# Side-chain requirements of a minibinder for a Rubellimicrobium phosphatase

A binder at this site must accommodate two kinds of chemistry side by side: loops bearing arginines and exposed backbone, and a helix with nonpolar methionine and alanine side chains. The target is a TIGR01244 family phosphatase from Rubellimicrobium, and the binder is a helical protein of 79 residues. All structures and binding effects described here are inferred by computation, not observed in experiments.

Target sequence: MQLKKLDERLSVGPQITPDEVADLAKWGFRSIICNRPDDEDPGQPSFAEIAAAAAEQEMEVRHIPVAGRPAEAQAVAFAEALKEMPSPIYAYCRSGGRAGALAMMTGR

Starting binder sequence: QESEEERERRFRRLIRLLERLYRRGLISDDDFRDLMGFLYAVREQGKDFGEEADRMLRFLEIFFGDEVKEPVEEVRRRQ

Backbone model:
């Protein structure tokens, strides 16, 4: 799992598995934001599967799916999540690009 | 505060950078599309491109690593 730290609160990276949620917890992450719509690729873990794994680790989750170009409303929702959710936060999509773009749109 | 001409020059430089990285195979189709969309969104907002350009360049280095360092530094020197 190749995550990239953008600032003190936020890291971004690729899709994770339910098992990798436990790794995030071990590394001190408190929250996960999923920016990936369900069913983008065959075999993709659903948001529900990640949320169940996160609940076992007492981590918060939020689903802010982005299909294609990020919109202003999604950037606003992402900014609110960054304010409200306990840090450190891991935000993911297929590769991390959409999560990174959302972060840049919020002034990160 | 940057002029409209300065903003357009910075925008075009960043577009050309992303196109170059894509042609060299250094960023994926999805990442290219996402980052291009971001640049056009920022341009449409009328924001000062200096800060956005710096954030984009930093993000590229963090996210893509050493493979993009040289082309990113070249653009940074021209900003």
């Amino acid at each position: 799992m190749q995550l990239k730290k953008l600032d003190e609160r936020l890291s971004v990276g690729p899709q994770i598995t339910p098992d990798e949620v436990a790794d995030l917890a071990k590394w001190g992450f408190r929250s996960i934001i999923c920016n990936r719509p369900d069913d983008e690729d065959p075999g993709q873990p659903s948001f529900a599967e990640i949320a169940a794994a996160a609940a076992e680790q007492e981590m918060e989750v939020r689903h802010i799916p982005v299909a294609g170009r990020p919109a202003e409303a999604q950037a606003v929702a992402f900014a609110e999540a960054l304010k409200e959710m306990p840090s450190p936060i891991y935000a993911y999509c297929r590769s991390g690009g959409r999560a990174g773009a959302l972060a840049m749109m919020t002034g990160r | 505060q940057e002029s409209e001409e300065e903003r357009e020059r910075r925008f075009r430089r960043l577009i050309r950078l992303l196109e170059r990285l894509y042609r060299r195979g250094l960023i994926s189709d999805d990442d290219f599309r996402d980052l291009m969309g971001f640049l056009y969104a920022v341009r449409e907002q009328g924001k000062d491109f200096g800060e956005e350009a710096d954030r984009m360049l930093r993000f590229l280095e963090i996210f893509f690593g050493d493979e993009v360092k040289e082309p990113v530094e070249e653009v940074r020197r021209r900003q």

Each step edits the parent sequence, meaning the best design so far, and is compared with it. Edited residues always belong to the binder, and target residues are labelled as such.

## Helices 2 and 3 across the site

Step 1 combines D30->L, Q45->E and I62->T. On helix 2, D30 forms a salt bridge with target R94 and Q45 hydrogen-bonds to target E72, while I62 on helix 3 rests against target L6. With these edits in place, predicted binding falls. The variant has no reliable bound model. A lost ion pair, an acid facing another acid and reduced nonpolar contact could each contribute.

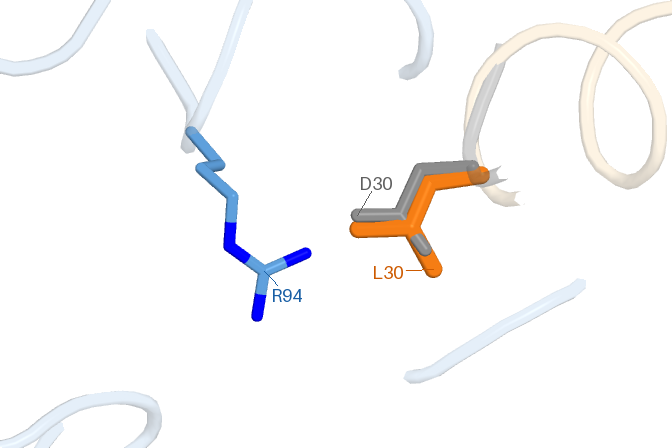
D30->L near target R94, overlaid on the parent pose, with the old side chain gray, the new one orange and target residues blue. In every panel, a dashed line is a polar contact in that particular model; only those that persist from model to model count as bonds in the text.

Step 2 makes F38->L, K47->R and F63->V. F38 covers target A101, M104 and M105, loop residue K47 grazes target M105, and F63 lies against target K4, V12, S95 and G96. Upon these edits, the complex is predicted to form less readily. Its geometry is uncertain, but replacing both rings with smaller side chains may leave the interface underfilled.

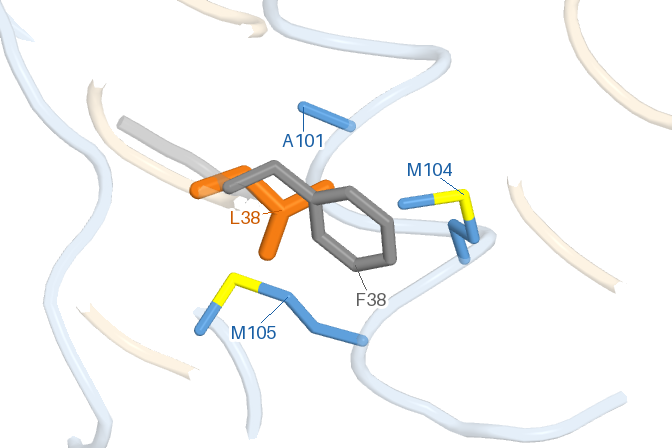
F38->L beside target A101, M104 and M105.

Step 3 introduces D31->Y, D34->N and M56->R. D31 hydrogen-bonds to target S95, D34 sits against target G97 and R98, and M56 contacts target M104. The variant is predicted to perform worse than the parent sequence. No dependable placement emerges. Removing acids near a basic loop and putting charge against a methionine are both plausible costs.

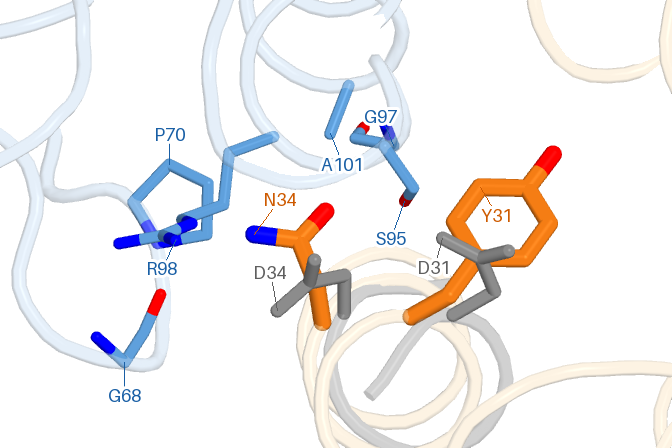
D31->Y and D34->N overlaid on the parent pose, with target S95, G97 and R98 among the residues drawn.

Step 4 pairs D31->H with D34->Q, replacing the same aspartates beside target S95, G97 and R98. With both in place, computed binding falls. The docking is again unresolved. Because M56 is intact, the loss lies with one or both of these edits, suggesting that polarity alone cannot replace a short carboxylate here.

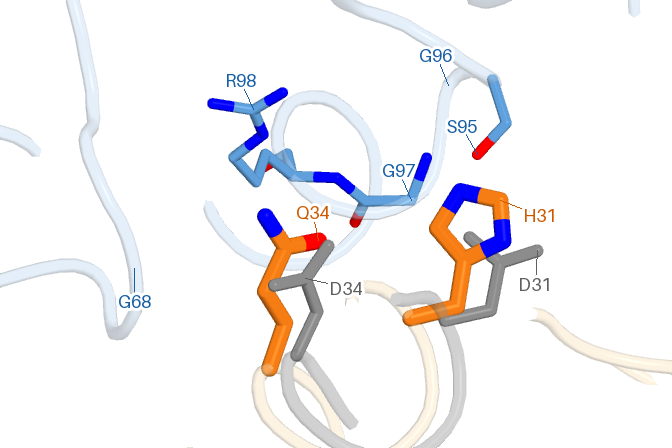
D34->Q and D31->H overlaid on the parent pose near target S95, G97 and R98.

## The R69 and S95 loops of the target

Step 5 makes G37->D, Y40->E and E52->M. On helix 2, G37 only brushes target R69 and Y40 has no persistent partner. On helix 3, E52 grazes target M104. Upon these edits, the modelled complex forms far more readily, and the variant becomes the parent sequence.

D37 now lies against target G68 and R69, and E40 contacts that arginine and forms a salt bridge with it. Binder E44 also reaches target R69, and Q45 hydrogen-bonds to the backbone of target P70, while M52 still only grazes target M104. Fuller engagement of the loop probably helps, although no single edit can be credited.

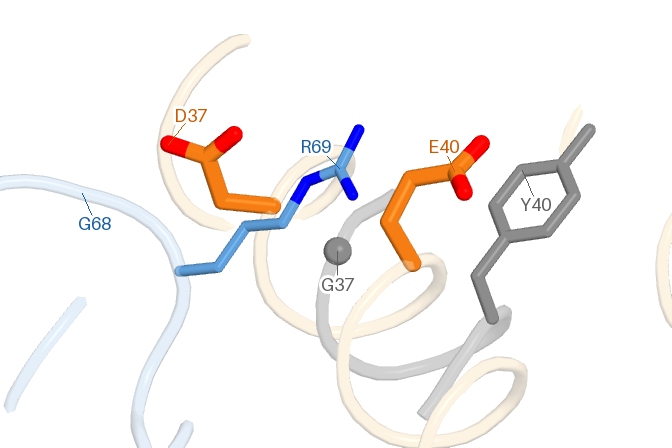
G37->D and Y40->E beside target G68 and R69.

Step 6 combines F63->K with R78->Q. F63 contacts target K4, V12 and G96, whereas R78 on helix 4 has no lasting contact. The variant is predicted to perform better than the parent sequence and replaces it. K63 lies against target K4 and donates a hydrogen bond to the backbone of target S95. A long side chain with a polar tip may suit this loop better than a ring, though R78->Q could contribute indirectly.

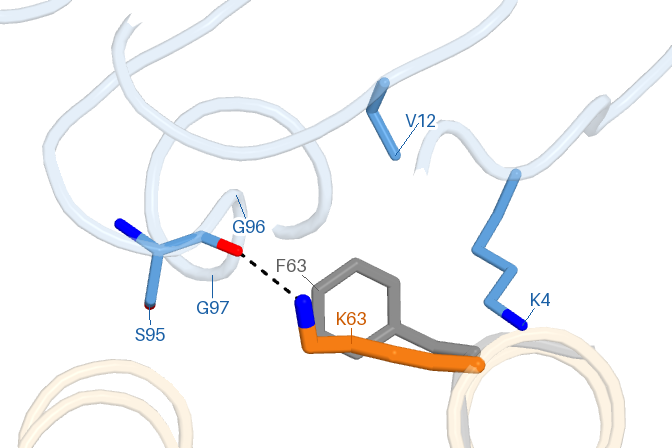
F63->K among target K4, V12, S95, G96 and G97.

## The target's C-terminal segment and the interface rim

Step 7 introduces R33->S, E40->K and R55->K. R33 sits near the like charge of target R94, and E40 contacts target R69. R55, on helix 3, hydrogen-bonds to the backbone of target M104 and lies along target M104, G107 and R108. With these edits in place, predicted binding falls sharply. No trustworthy arrangement is found. K40 may repel target R69, and K55 keeps the charge but lacks arginine's broad hydrogen-bonding group.

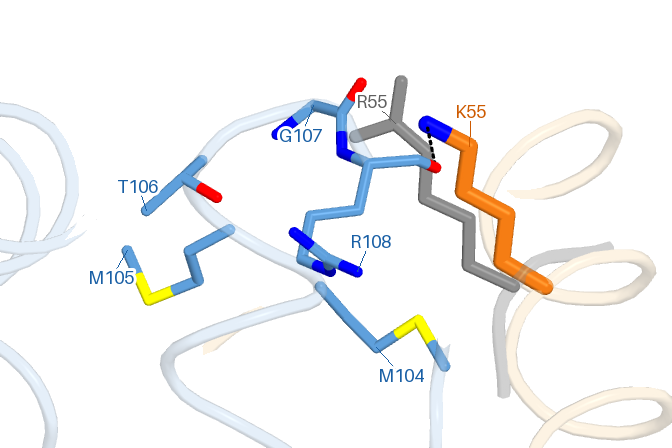
R55->K beside target residues M104 through R108.

Step 8 makes R33->Y, R55->Y and R58->S. R33 neighbors target R94, while R55 and R58 hydrogen-bond to the backbone at target M104 and L6, respectively. Upon these edits, the complex is expected to form far less readily. Its structure is undetermined. Losing both backbone anchors may outweigh any relief of repulsion at position 33.

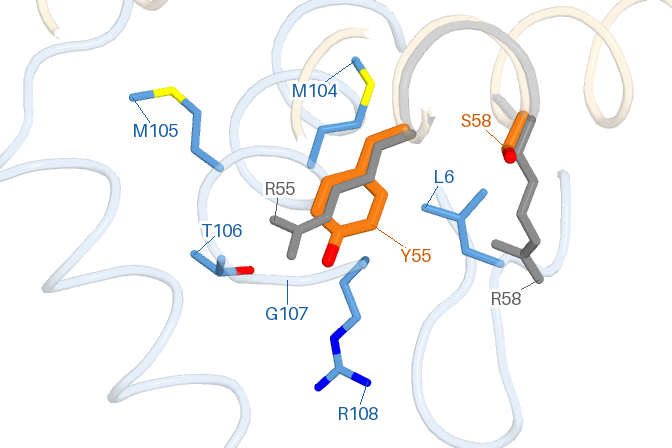
R55->Y and R58->S overlaid on the parent pose, near target L6 and M104 through R108.

Step 9 pairs D30->S with R55->F, changing the salt-bridge partner of target R94 and the arginine that caps the backbone of target M104. The variant is predicted to perform far worse than the parent sequence. It has no well-defined bound position. Serine cannot supply the ion pair, nor phenylalanine the hydrogen bond, so either loss could be responsible.

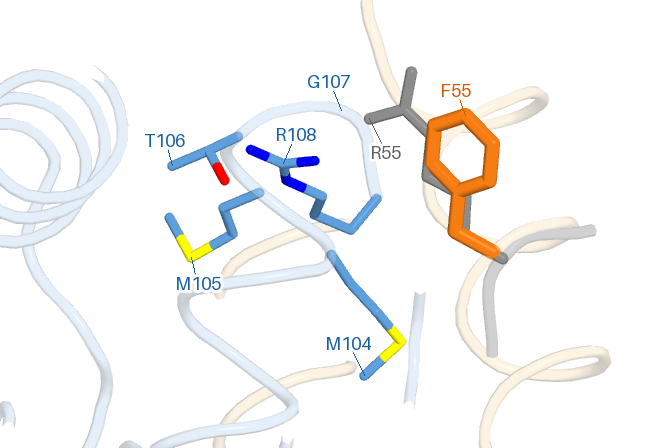
R55->F overlaid on the parent pose beside target M104 through R108.

Step 10 combines D31->K, K47->H and I62->H. D31 hydrogen-bonds to target S95, K47 lightly touches target E72 and M105, and I62 contacts target L6. With these edits in place, computed binding falls steeply. The model leaves the docking unsettled. Positive charge near target R94 and R98 may be unfavorable, as may a polar ring against leucine.

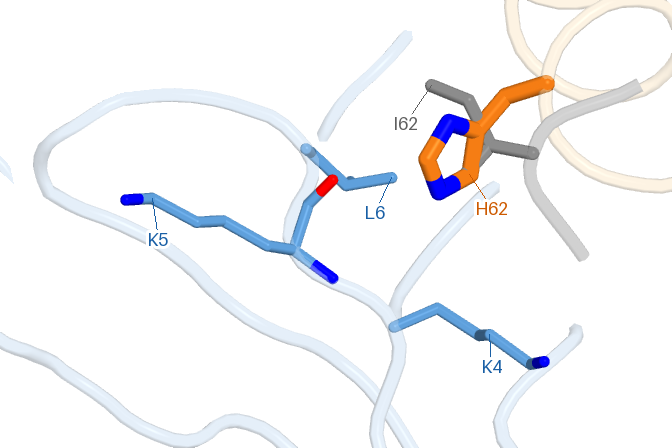
I62->H overlaid on the parent pose beside target K4, K5 and L6.

## The binder's loops and the middle of the interface

Step 11 introduces L26->K, D37->N and F49->K. Loop residues L26 and F49 make no sustained contact, and D37 rests on target G68 and R69. Upon these edits, the modelled complex forms about as readily, and the parent sequence is retained. N37 keeps the aspartate's contacts and neither lysine engages the target, although binder Q45 loses its hydrogen bond to target P70. Shape may matter more than charge at position 37.

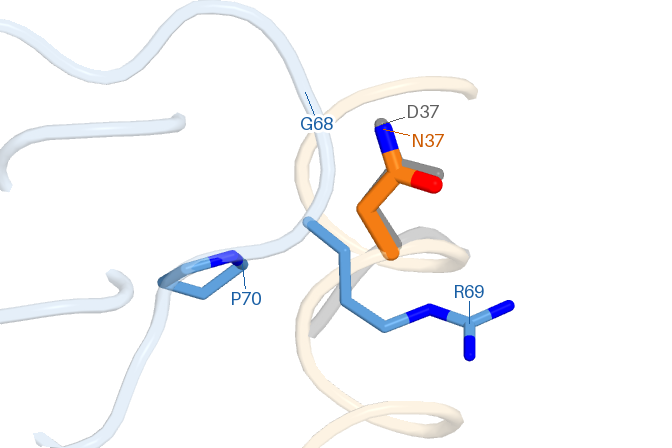
D37->N beside target G68, R69 and P70.

Step 12 pairs L35->F on helix 2 with M56->S on helix 3. L35 just reaches target M104, while M56 packs against it. The variant is predicted to perform far worse than the parent sequence. F35 has no stable target contact, and S56 only skims the methionine. Lost nonpolar cover over target M104 is a likely cause, though the larger F35 might also disturb the binder's own packing.

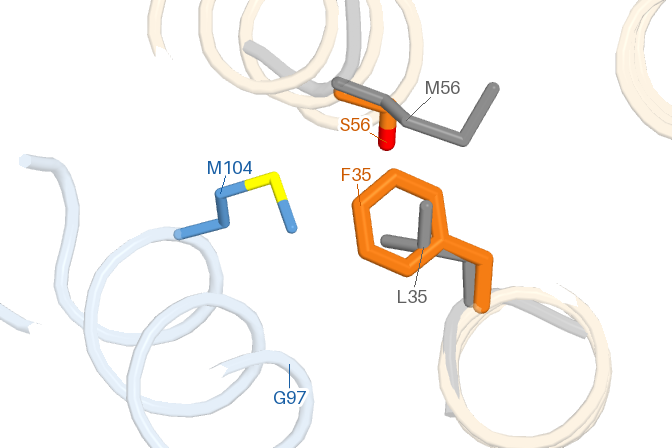
M56->S and L35->F near target G97 and M104.

Step 13 makes R33->Q, D34->I and F38->I. R33 is close to target R94, and F38 covers target A101, M104 and M105. D34 contacts target G97 and R98, engaging the latter through a salt bridge and a backbone hydrogen bond. With these edits in place, predicted binding drops substantially. No credible bound model results. Isoleucine can reproduce neither the polar bonds of D34 nor the broad face of F38, which may explain the loss.

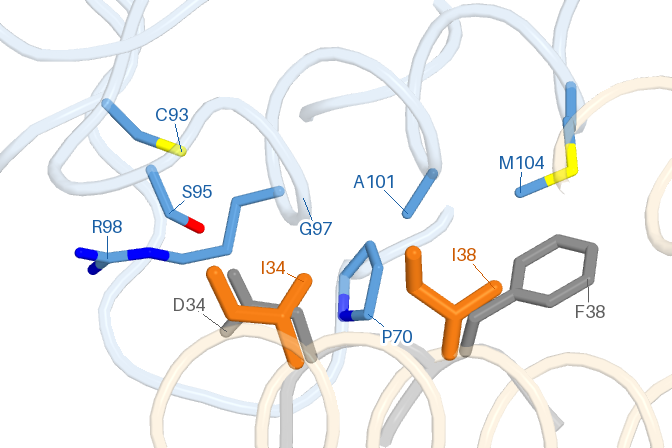
D34->I and F38->I overlaid on the parent pose, near target G97, R98, A101 and M104.

## Contacts around target R69 and M105

Step 14 combines E40->Y, which restores the starting residue, with F49->D and E67->P. E40 lies against target R69, while F49 and helix 4 residue E67 have no regular partners on the target. Upon these edits, the complex is predicted to form more readily, and this variant becomes the parent sequence.

Y40 contacts target R69, and binder M52 now packs against target M105. D49 and P67 do not engage the target. An aromatic ring can lie favorably against arginine, but the distant edits may also adjust the binder's shape. Position 40 evidently need not be acidic in this background.

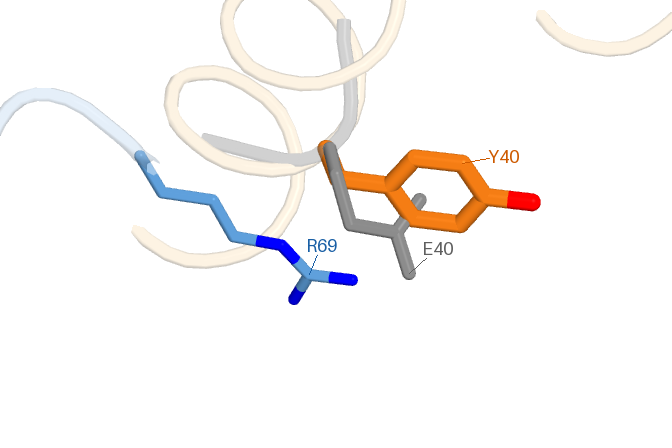
E40->Y beside target R69.

Step 15 introduces L35->V, A41->F and M52->E. L35 grazes target M104, A41 on helix 2 fits against target R69 and P70, and M52 contacts target M105. The variant is predicted to perform far worse than the parent sequence. Its placement cannot be trusted. Phenylalanine may crowd the loop where alanine fits, and the return of E52 probably sacrifices a nonpolar contact.

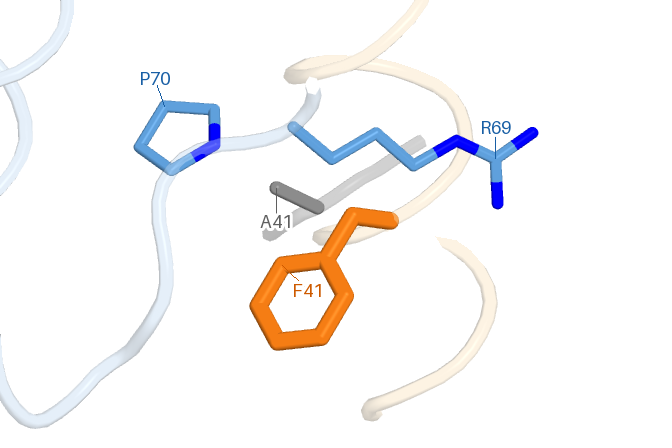
A41->F overlaid on the parent pose beside target R69 and P70.

Step 16 makes Q45->Y, R55->Q and F59->Y. Q45 hydrogen-bonds to the backbone of target P70 and touches target E72, R55 bonds to the backbone of target M104, and F59 nestles among target L6, G100 and M104. With these edits in place, computed binding falls markedly. No bound geometry is well supported. Both hydrogen bonds may be lost, and the added hydroxyl at position 59 may fit poorly in nonpolar surroundings.

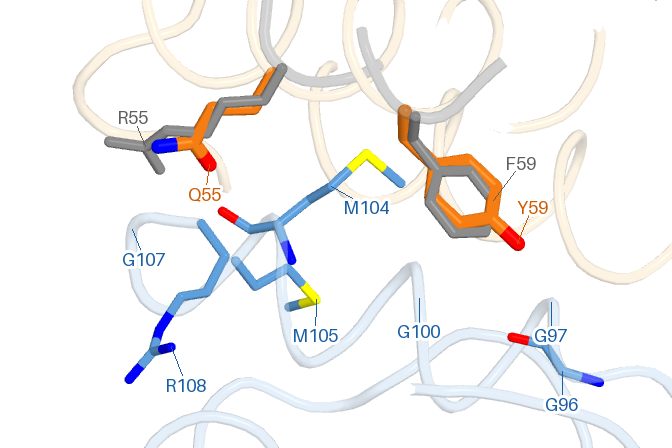
F59->Y and R55->Q overlaid on the parent pose, near target G100, M104, G107 and R108.

Step 17 pairs D37->N with E44->D. D37 contacts target G68 and R69, and E44 on helix 2 forms a salt bridge with target R69. Upon these edits, the modelled complex forms about as readily, so the parent sequence stays. N37 preserves the packing and D44 the salt bridge, suggesting that the flexible arginine accommodates either length of acid.

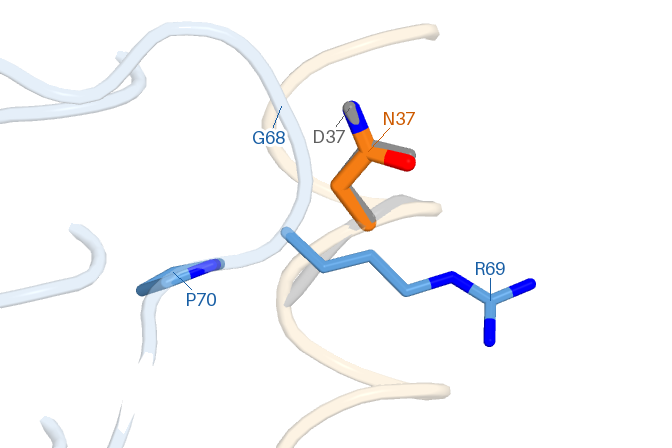
D37->N in the E44->D variant, beside target G68, R69 and P70.

## The assembled interface

The best design is the step 14 variant, which differs from the start by G37->D, F49->D, E52->M, F63->K, E67->P and R78->Q. It has a confidently modelled interface and is predicted to bind far better than the starting binder.

Final binder sequence: QESEEERERRFRRLIRLLERLYRRGLISDDDFRDLMDFLYAVREQGKDDGEMADRMLRFLEIKFGDPVKEPVEEVRRQQ

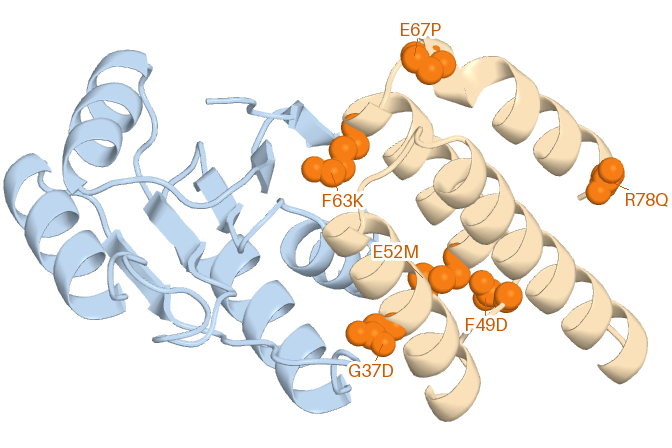
The final complex, with the target pale blue, the binder pale orange and side chains that differ from the start shown as orange spheres.

The predictions favor a nonpolar center, with binder F38, M52, M56 and F59 covering the target helix around M104 and M105, and I62 against target L6. Beside it, they favor short acids at binder positions 30, 31 and 34, facing target R94, S95 and R98. Binder R55, R58 and K63 supply long hydrogen-bond donors to the target backbone at M104, L6 and S95.

At the target's R69 loop, the models favor aspartate or asparagine at binder position 37, tyrosine at 40, a small residue at 41, either acid at 44 and glutamine at 45. Because every step changes several residues, these individual preferences remain inferences. The predictions argue against shrinking the central side chains or making them polar, removing the acids near target R94 and R98, replacing binder R55, and adding positive charge at binder position 31 or 40 or bulk at 41.